Target, a sulfurtransferase from Buchnera aphidicola (possibly a single domain of it): MKIFYKNFLDLRKSTCPDTIMFLRQKIRHIACKELLLVLSNDVSTKRDIPIFCYFMNHILVEYYICNTPYRYLLQK

Starting design, a 74-residue minibinder: SMADRISSIVTLGAAIAEDDKEVQRLKKKIKKALREKDYKEVRKLLRKYIKELRKSKDPVTHRMARDLKKFLNQ

Structure prediction before any mutation:
Amino acid sequence: MKIFYKNFLDLRKSTCPDTIMFLRQKIRHIACKELLLVLSNDVSTKRDIPIFCYFMNHILVEYYICNTPYRYLLQK
Amino acid sequence: SMADRISSIVTLGAAIAEDDKEVQRLKKKIKKALREKDYKEVRKLLRKYIKELRKSKDPVTHRMARDLKKFLNQ
Repeated sequence: MKIFYKNFLDLRKSTCPDTIMFLRQKIRHIACKELLLVLSNDVSTKRDIPIFCYFMNHILVEYYICNTPYRYLLQK
Repeated sequence: SMADRISSIVTLGAAIAEDDKEVQRLKKKIKKALREKDYKEVRKLLRKYIKELRKSKDPVTHRMARDLKKFLNQ
């Protein structure tokens, strides 16, 4: 399924705690209901991104975490 | 909508518990039941999903389980 996203954040060269810091900064400037595709190679994002979505009340629309790069489609 | 919130929490819990095959199986069935608007089946599956989340040592998944249980009580 092809999913349209307006925003993109490449964290493939980042690790914890920088990954969540950059994600927070990016999302602050995205409009409500806009989609953001996030790429990561950091295993900690498997837990940290869903937790971020849960507490910040963002939607994790889709994720692919079986292989790197991990891909997360978020909706603000 | 309540269905959207349930779907979101179920998705997040499964992402955290990626290694738990029963959680993955239940997530797929719950999302299918939600698409079919089979809310009786959603309730049945959510009870099983909540039990699986509570087996985890992760306090965040326990919080997710509590949130999901609140939907069952509505």

The site combines a target helix bearing K46, R47, P50, I51, Y54 and F55 with a neighbouring strand running from I59 to Y63. The binder presents mainly its first and fourth helices, while its loop residues E18 and D58 form salt bridges with target K46 and R47. All structures and binding outcomes here are computed predictions, not measurements.

## Mutant 1: I16L

Problem: What's the verdict on I16L?

Solution: Favourable: predicted binding improves. In the binder's first helix, isoleucine rests against target P50 alone, whereas leucine also reaches R47 and I51. The two are equal in size, but leucine branches farther from the backbone, which probably suits this surface better. The mutant becomes the current lead.

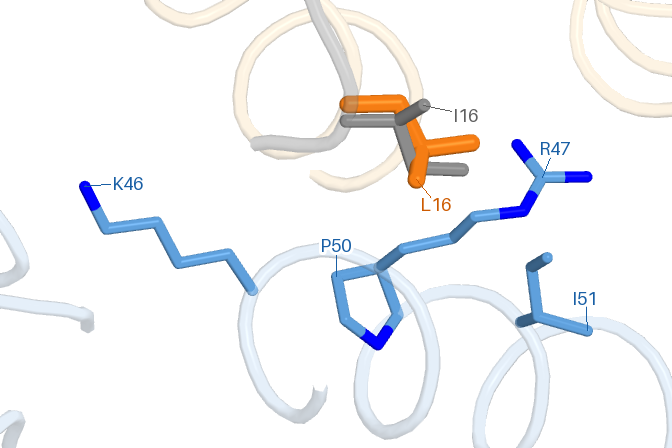
I16L beside target K46, R47, P50 and I51, with the old side chain in gray, the new one in orange and target residues in blue. The close-ups each come from a single predicted structure, whose polar contacts are dashed; the description keeps to bonds found in a majority of the models.

## Mutant 2: L12S and A14T

Problem: Which direction does binding move with L12S and A14T?

Solution: Upward, in the prediction. Binder L12 lies against target P50, C53, Y54 and L60. Serine keeps only P50 but hydrogen-bonds to its backbone, while position 14 grazes target Y63 either way.

Elsewhere, binder R5 gains contacts with target N57 and the Y54 backbone, and binder S8 meets target I59. Binder E18 loses its salt bridge, and binder V60 leaves target Y54. The first helix may be settling differently, though this pair alone cannot assign credit. Both replacements enter the current lead.

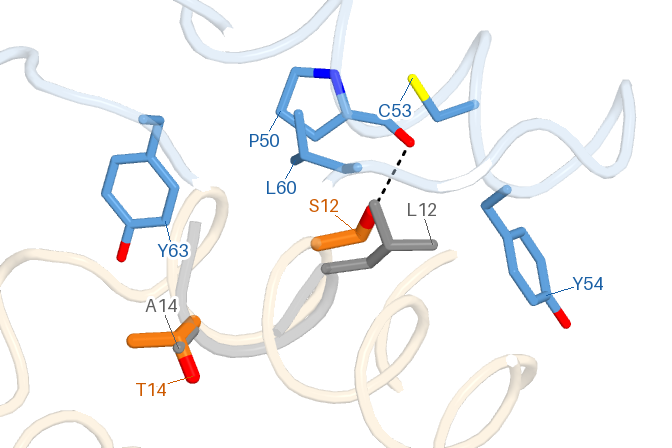
L12S and A14T with target P50, C53, Y54, L60 and Y63.

## Mutant 3: M64I

Problem: Does the M64I mutant retain less affinity than the current lead?

Solution: Yes, it is predicted to retain far less. Methionine in the binder's fourth helix leans on target Y54, and with isoleucine no reliable complex emerges. A shorter side chain branched near the backbone may fit poorly against that ring. The current lead stands.

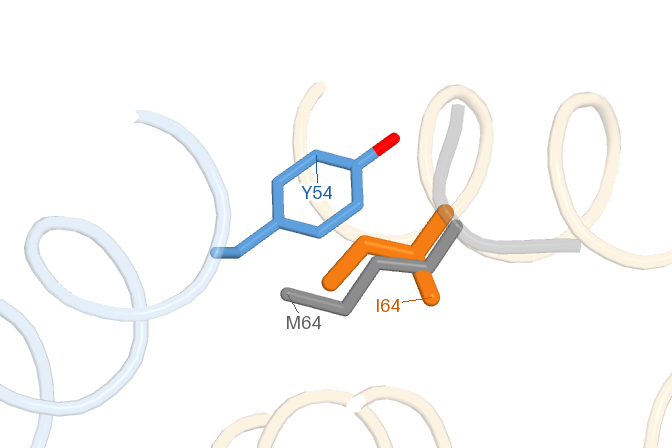
M64I laid onto the earlier pose, beside target Y54.

## Mutant 4: E18Y and M64L

Problem: Do E18Y and M64L compromise binding?

Solution: Yes, modelled binding suffers badly. Binder E18 hydrogen-bonds to target Y63 and touches I65; tyrosine touches both without the bond. Leucine at 64 still meets target Y54, but binder R5 and R63 lose their hydrogen bonds to that residue. Either replacement could be responsible, and neither is kept.

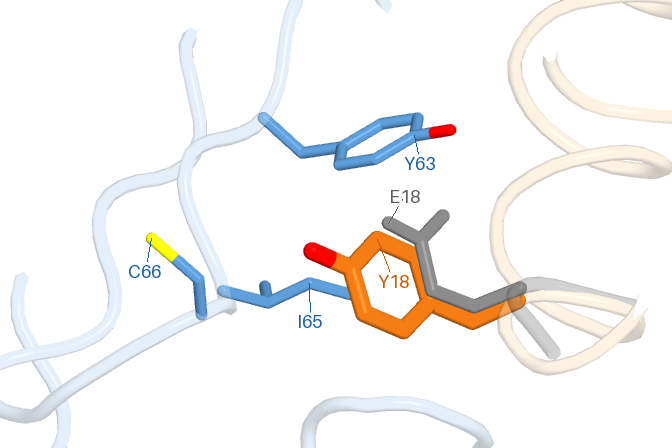
E18Y with target Y63, I65 and C66.

## Mutant 5: R63M

Problem: Does the R63M mutant hold onto the target as well as before?

Solution: Yes, it is expected to hold about as well. In the fourth helix, arginine lies along target Y54 and F55. Methionine keeps the F55 contact and the hydrogen bond from its own backbone to Y54, while binder V60 picks up packing against Y54. The positive charge therefore seems dispensable. With no clear gain, the current lead keeps R63.

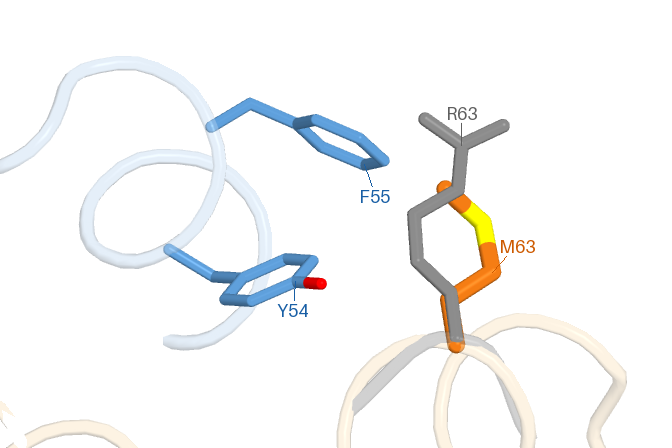
R63M beside target Y54 and F55.

## Mutant 6: R5I and R63L

Problem: Is the pair R5I and R63L favourable or unfavourable for binding?

Solution: Strongly unfavourable in the prediction, with no dependable placement of the binder. Binder R5 hydrogen-bonds to target N57 and the Y54 backbone, which an isoleucine side chain cannot do. Since position 63 tolerates methionine, R5I is the likelier cause, although leucine may also sit badly against target Y54 and F55. Both are dropped.

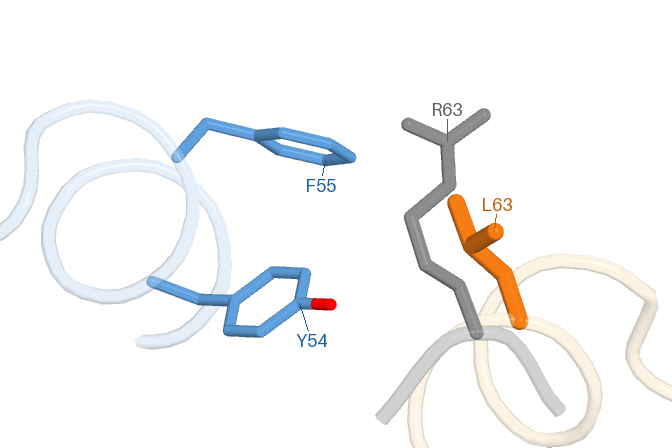
R63L superimposed on the earlier pose, with target Y54 and F55.

## Mutant 7: I9Y and S12A

Problem: What's the verdict on I9Y with S12A?

Solution: Unfavourable, with much weaker predicted binding. Position 9 still touches target Y54 and position 12 still touches P50, but alanine lacks the hydroxyl to bond with the P50 backbone. Binder R5 also loses its hold on target Y54 and N57. The missing hydroxyl or the bulkier tyrosine could unsettle the first helix. The current lead is unchanged.

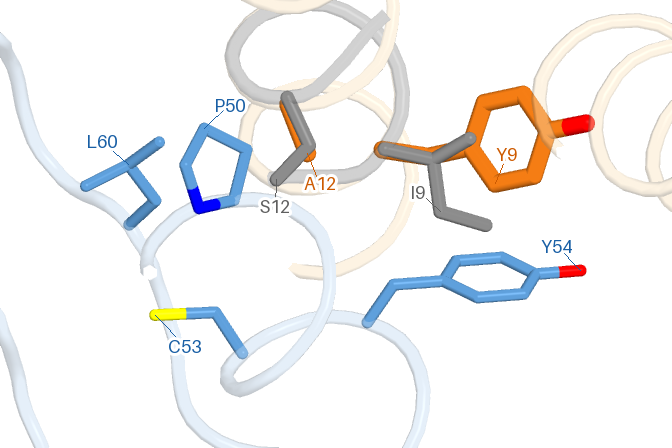
S12A and I9Y with target P50, C53, Y54 and L60.

## Mutant 8: K27R

Problem: Which way does binding move with K27R?

Solution: Nowhere much; computed binding stays about flat. From the binder's second helix, either side chain forms a salt bridge with target E62, suggesting that the shared charge is enough. Binder R5's packing against target N57 and binder K31's bond to the target V61 backbone disappear at no evident cost. The current lead keeps K27.

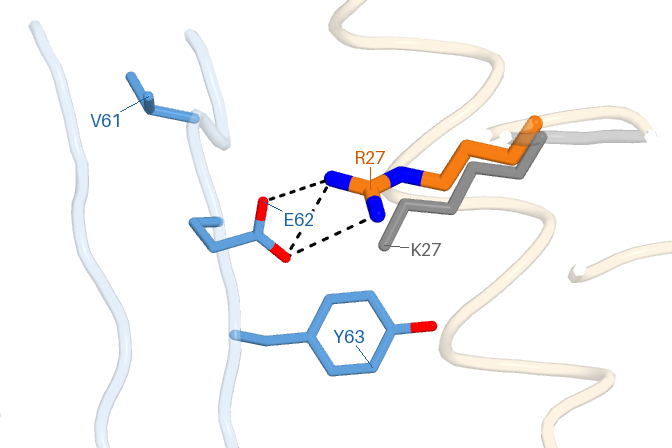
K27R near target V61, E62 and Y63.

## Mutant 9: D67E

Problem: Does the D67E mutant retain less affinity than the current lead?

Solution: Yes, its predicted affinity is far lower. Aspartate in the fourth helix touches and hydrogen-bonds to target Y54. With glutamate the binder docks differently, and residue 67 lies against target F4 and L35. The charge is the same, so the extra methylene plausibly spoils the geometry at Y54. Binder D67 stays.

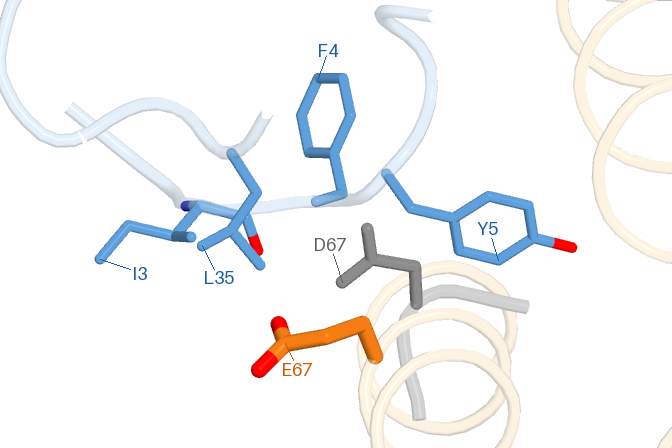
D67E with the old binder laid onto the new pose, near target I3, F4, Y5 and L35.

## Mutant 10: R5M

Problem: Does R5M compromise binding?

Solution: Yes, predicted binding is severely compromised, and no convincing bound arrangement appears. Methionine is long and flexible but cannot reproduce arginine's hydrogen bonds to target N57 and the Y54 backbone. The same replacement is neutral at 63, so at position 5 the polar tip appears to matter. The current lead keeps R5.

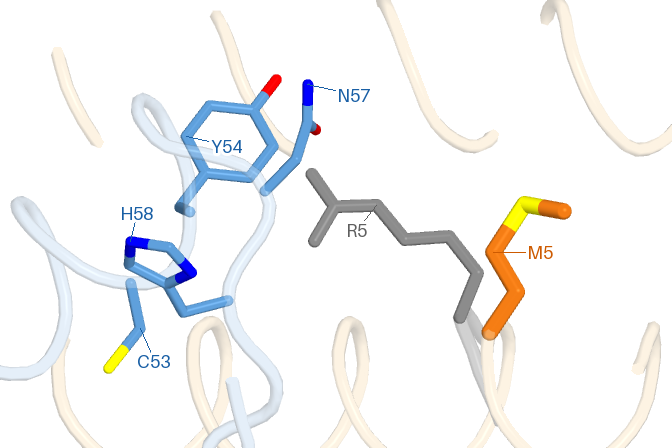
R5M laid onto the earlier pose, with target C53, Y54, N57 and H58.

## Mutant 11: L16H and R63K

Problem: With L16H and R63K, does the binder hold on as well as before?

Solution: No, it is expected to hold far less well, and its position becomes uncertain. Histidine puts a polar ring where leucine meets target R47, P50 and I51, a plausible mismatch. Lysine preserves the charge at 63 but may cover target Y54 and F55 differently. The effects cannot be separated, and neither replacement is kept.

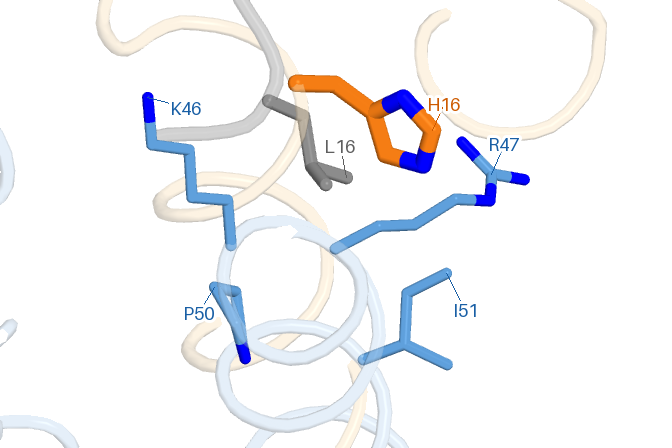
L16H superimposed on the earlier pose, with target K46, R47, P50 and I51.

## Mutant 12: S12V and D67Q

Problem: Are S12V and D67Q together favourable or unfavourable?

Solution: Very unfavourable for modelled binding, with no trustworthy complex. Valine cannot supply serine's hydrogen bond to the target P50 backbone. Glutamine, like glutamate, lengthens the side chain facing target Y54, and it also removes the charge. Either could explain the loss, and the current lead stands.

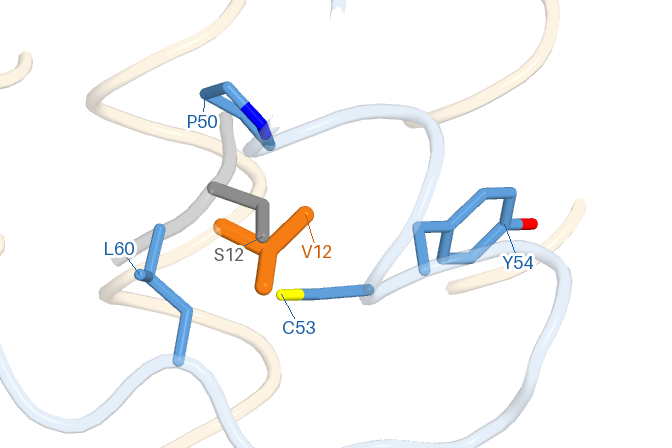
S12V laid onto the earlier pose, with target P50, C53, Y54 and L60.

## Mutant 13: S12N

Problem: What's the verdict on S12N?

Solution: Unfavourable: predicted binding is far weaker, and the binder cannot be placed reliably. Asparagine can donate hydrogen bonds, but its larger amide may not meet the target P50 backbone as serine's hydroxyl does. Polarity alone seems insufficient, and binder S12 stays.

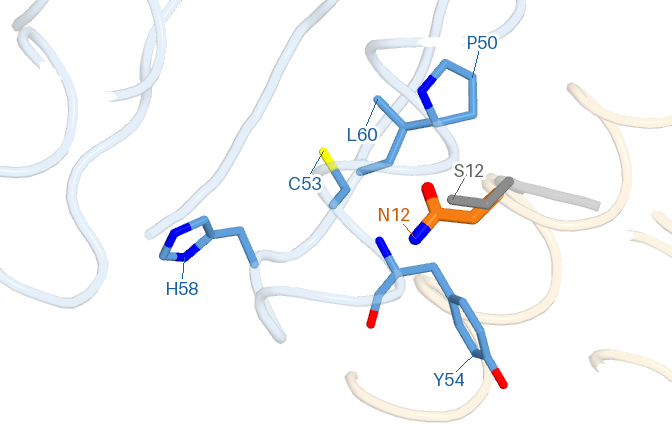
S12N overlaid on the earlier pose, with target P50, C53, Y54, H58 and L60.

## Mutant 14: S12F

Problem: Which direction does binding move with S12F?

Solution: Sharply downward in the prediction, again without a credible complex. Phenylalanine gives up the hydroxyl that bonds to target P50, and its rigid ring may crowd the site. Leucine is accommodated here in the starting design, so shape probably matters along with size. The current lead is unchanged.

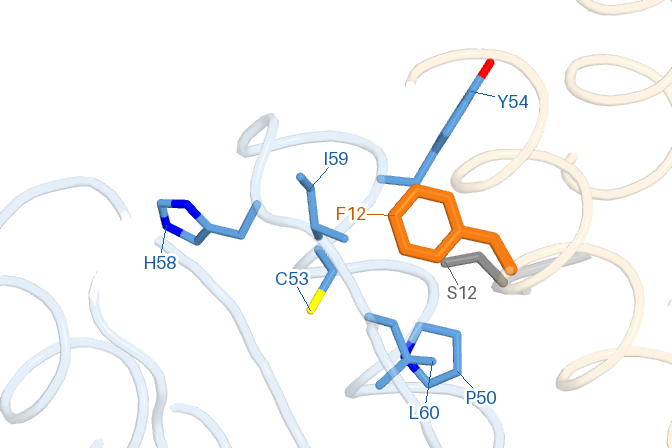
S12F among target P50, C53, Y54, H58, I59 and L60.

## Mutant 15: T14A

Problem: Does the T14A mutant retain less affinity than the current lead?

Solution: No, it is predicted to have more. Threonine only brushes target Y63, whereas the restored alanine nestles against it. Binder Q24 now hydrogen-bonds to Y63 and binder K27 touches it, while binder E18 trades its bond to Y63 for the salt bridge with target K46. The smaller, helix-friendly residue may let these neighbours settle around the ring.

This mutant becomes the current lead. It differs from mutant 1 only by L12S, so the gain in mutant 2 can now be credited to serine.

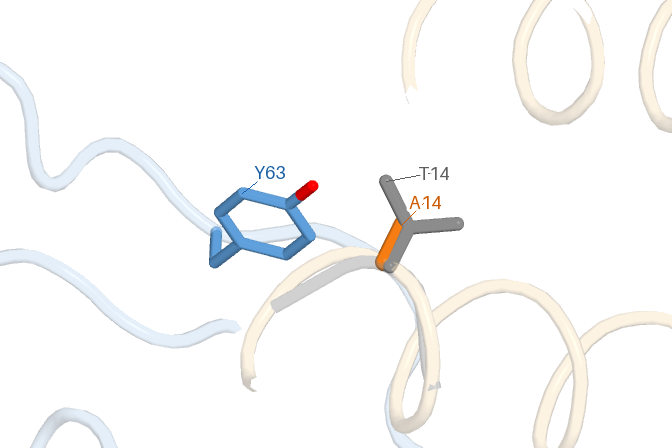
T14A beside target Y63.

## Mutant 16: S8M and R63Y

Problem: Do S8M and R63Y compromise binding?

Solution: Yes, computed binding falls steeply. Binder S8 hydrogen-bonds to the backbone of target H58 and L60 and touches I59; methionine only rests against N57 and I59. Tyrosine at 63 keeps the backbone bond to target Y54 but loses the packing against Y54 and F55. Binder R5 also loses its bond to Y54, and binder K27 leaves target E62 and Y63. Neither replacement can be blamed alone, and both are dropped.

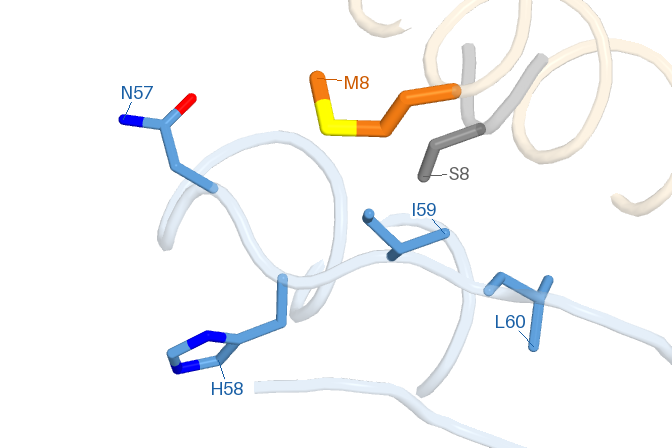
S8M with target N57, H58, I59 and L60.

## What this target wants

The best design overall is mutant 15, which carries L12S and I16L and is predicted to bind far better than the start, with a confidently modelled interface.

Its sequence: SMADRISSIVTSGAALAEDDKEVQRLKKKIKKALREKDYKEVRKLLRKYIKELRKSKDPVTHRMARDLKKFLNQ

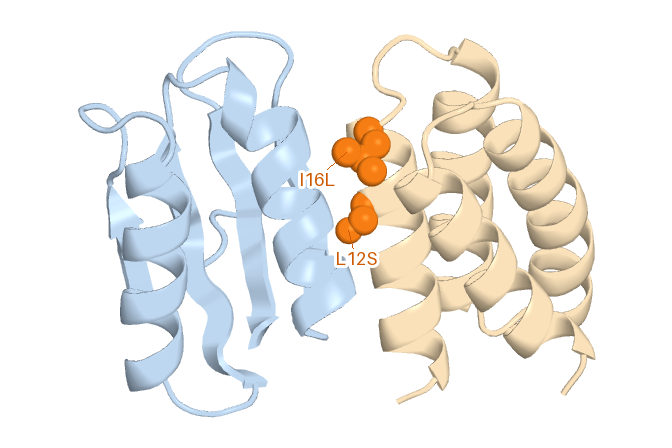
The whole final complex, with the target in pale blue, the binder in pale orange and the side chains changed by L12S and I16L as orange spheres.

The predictions favour a first helix that hydrogen-bonds to the target's backbone through binder R5, S8 and S12. Single replacements support arginine at 5 and serine at 12, while the case for S8 rests on its contacts and a paired mutant. The same helix does best with a small alanine at 14 against target Y63, and with leucine at 16 across target R47, P50 and I51.

On the fourth helix, the predictions favour flexible methionine at 64 and short aspartate at 67, both facing target Y54. Position 63 accepts arginine or methionine. Around this core, binder E18 and D58 offer negative charges to target K46 and R47, while binder K31 and either lysine or arginine at 27 pair with target E62.

The modelled outcomes argue against a nonpolar residue at binder position 5, larger side chains at 12, threonine at 14, isoleucine at 64 and a longer side chain at 67. Near target Y54, even a conservative replacement can carry a large predicted cost.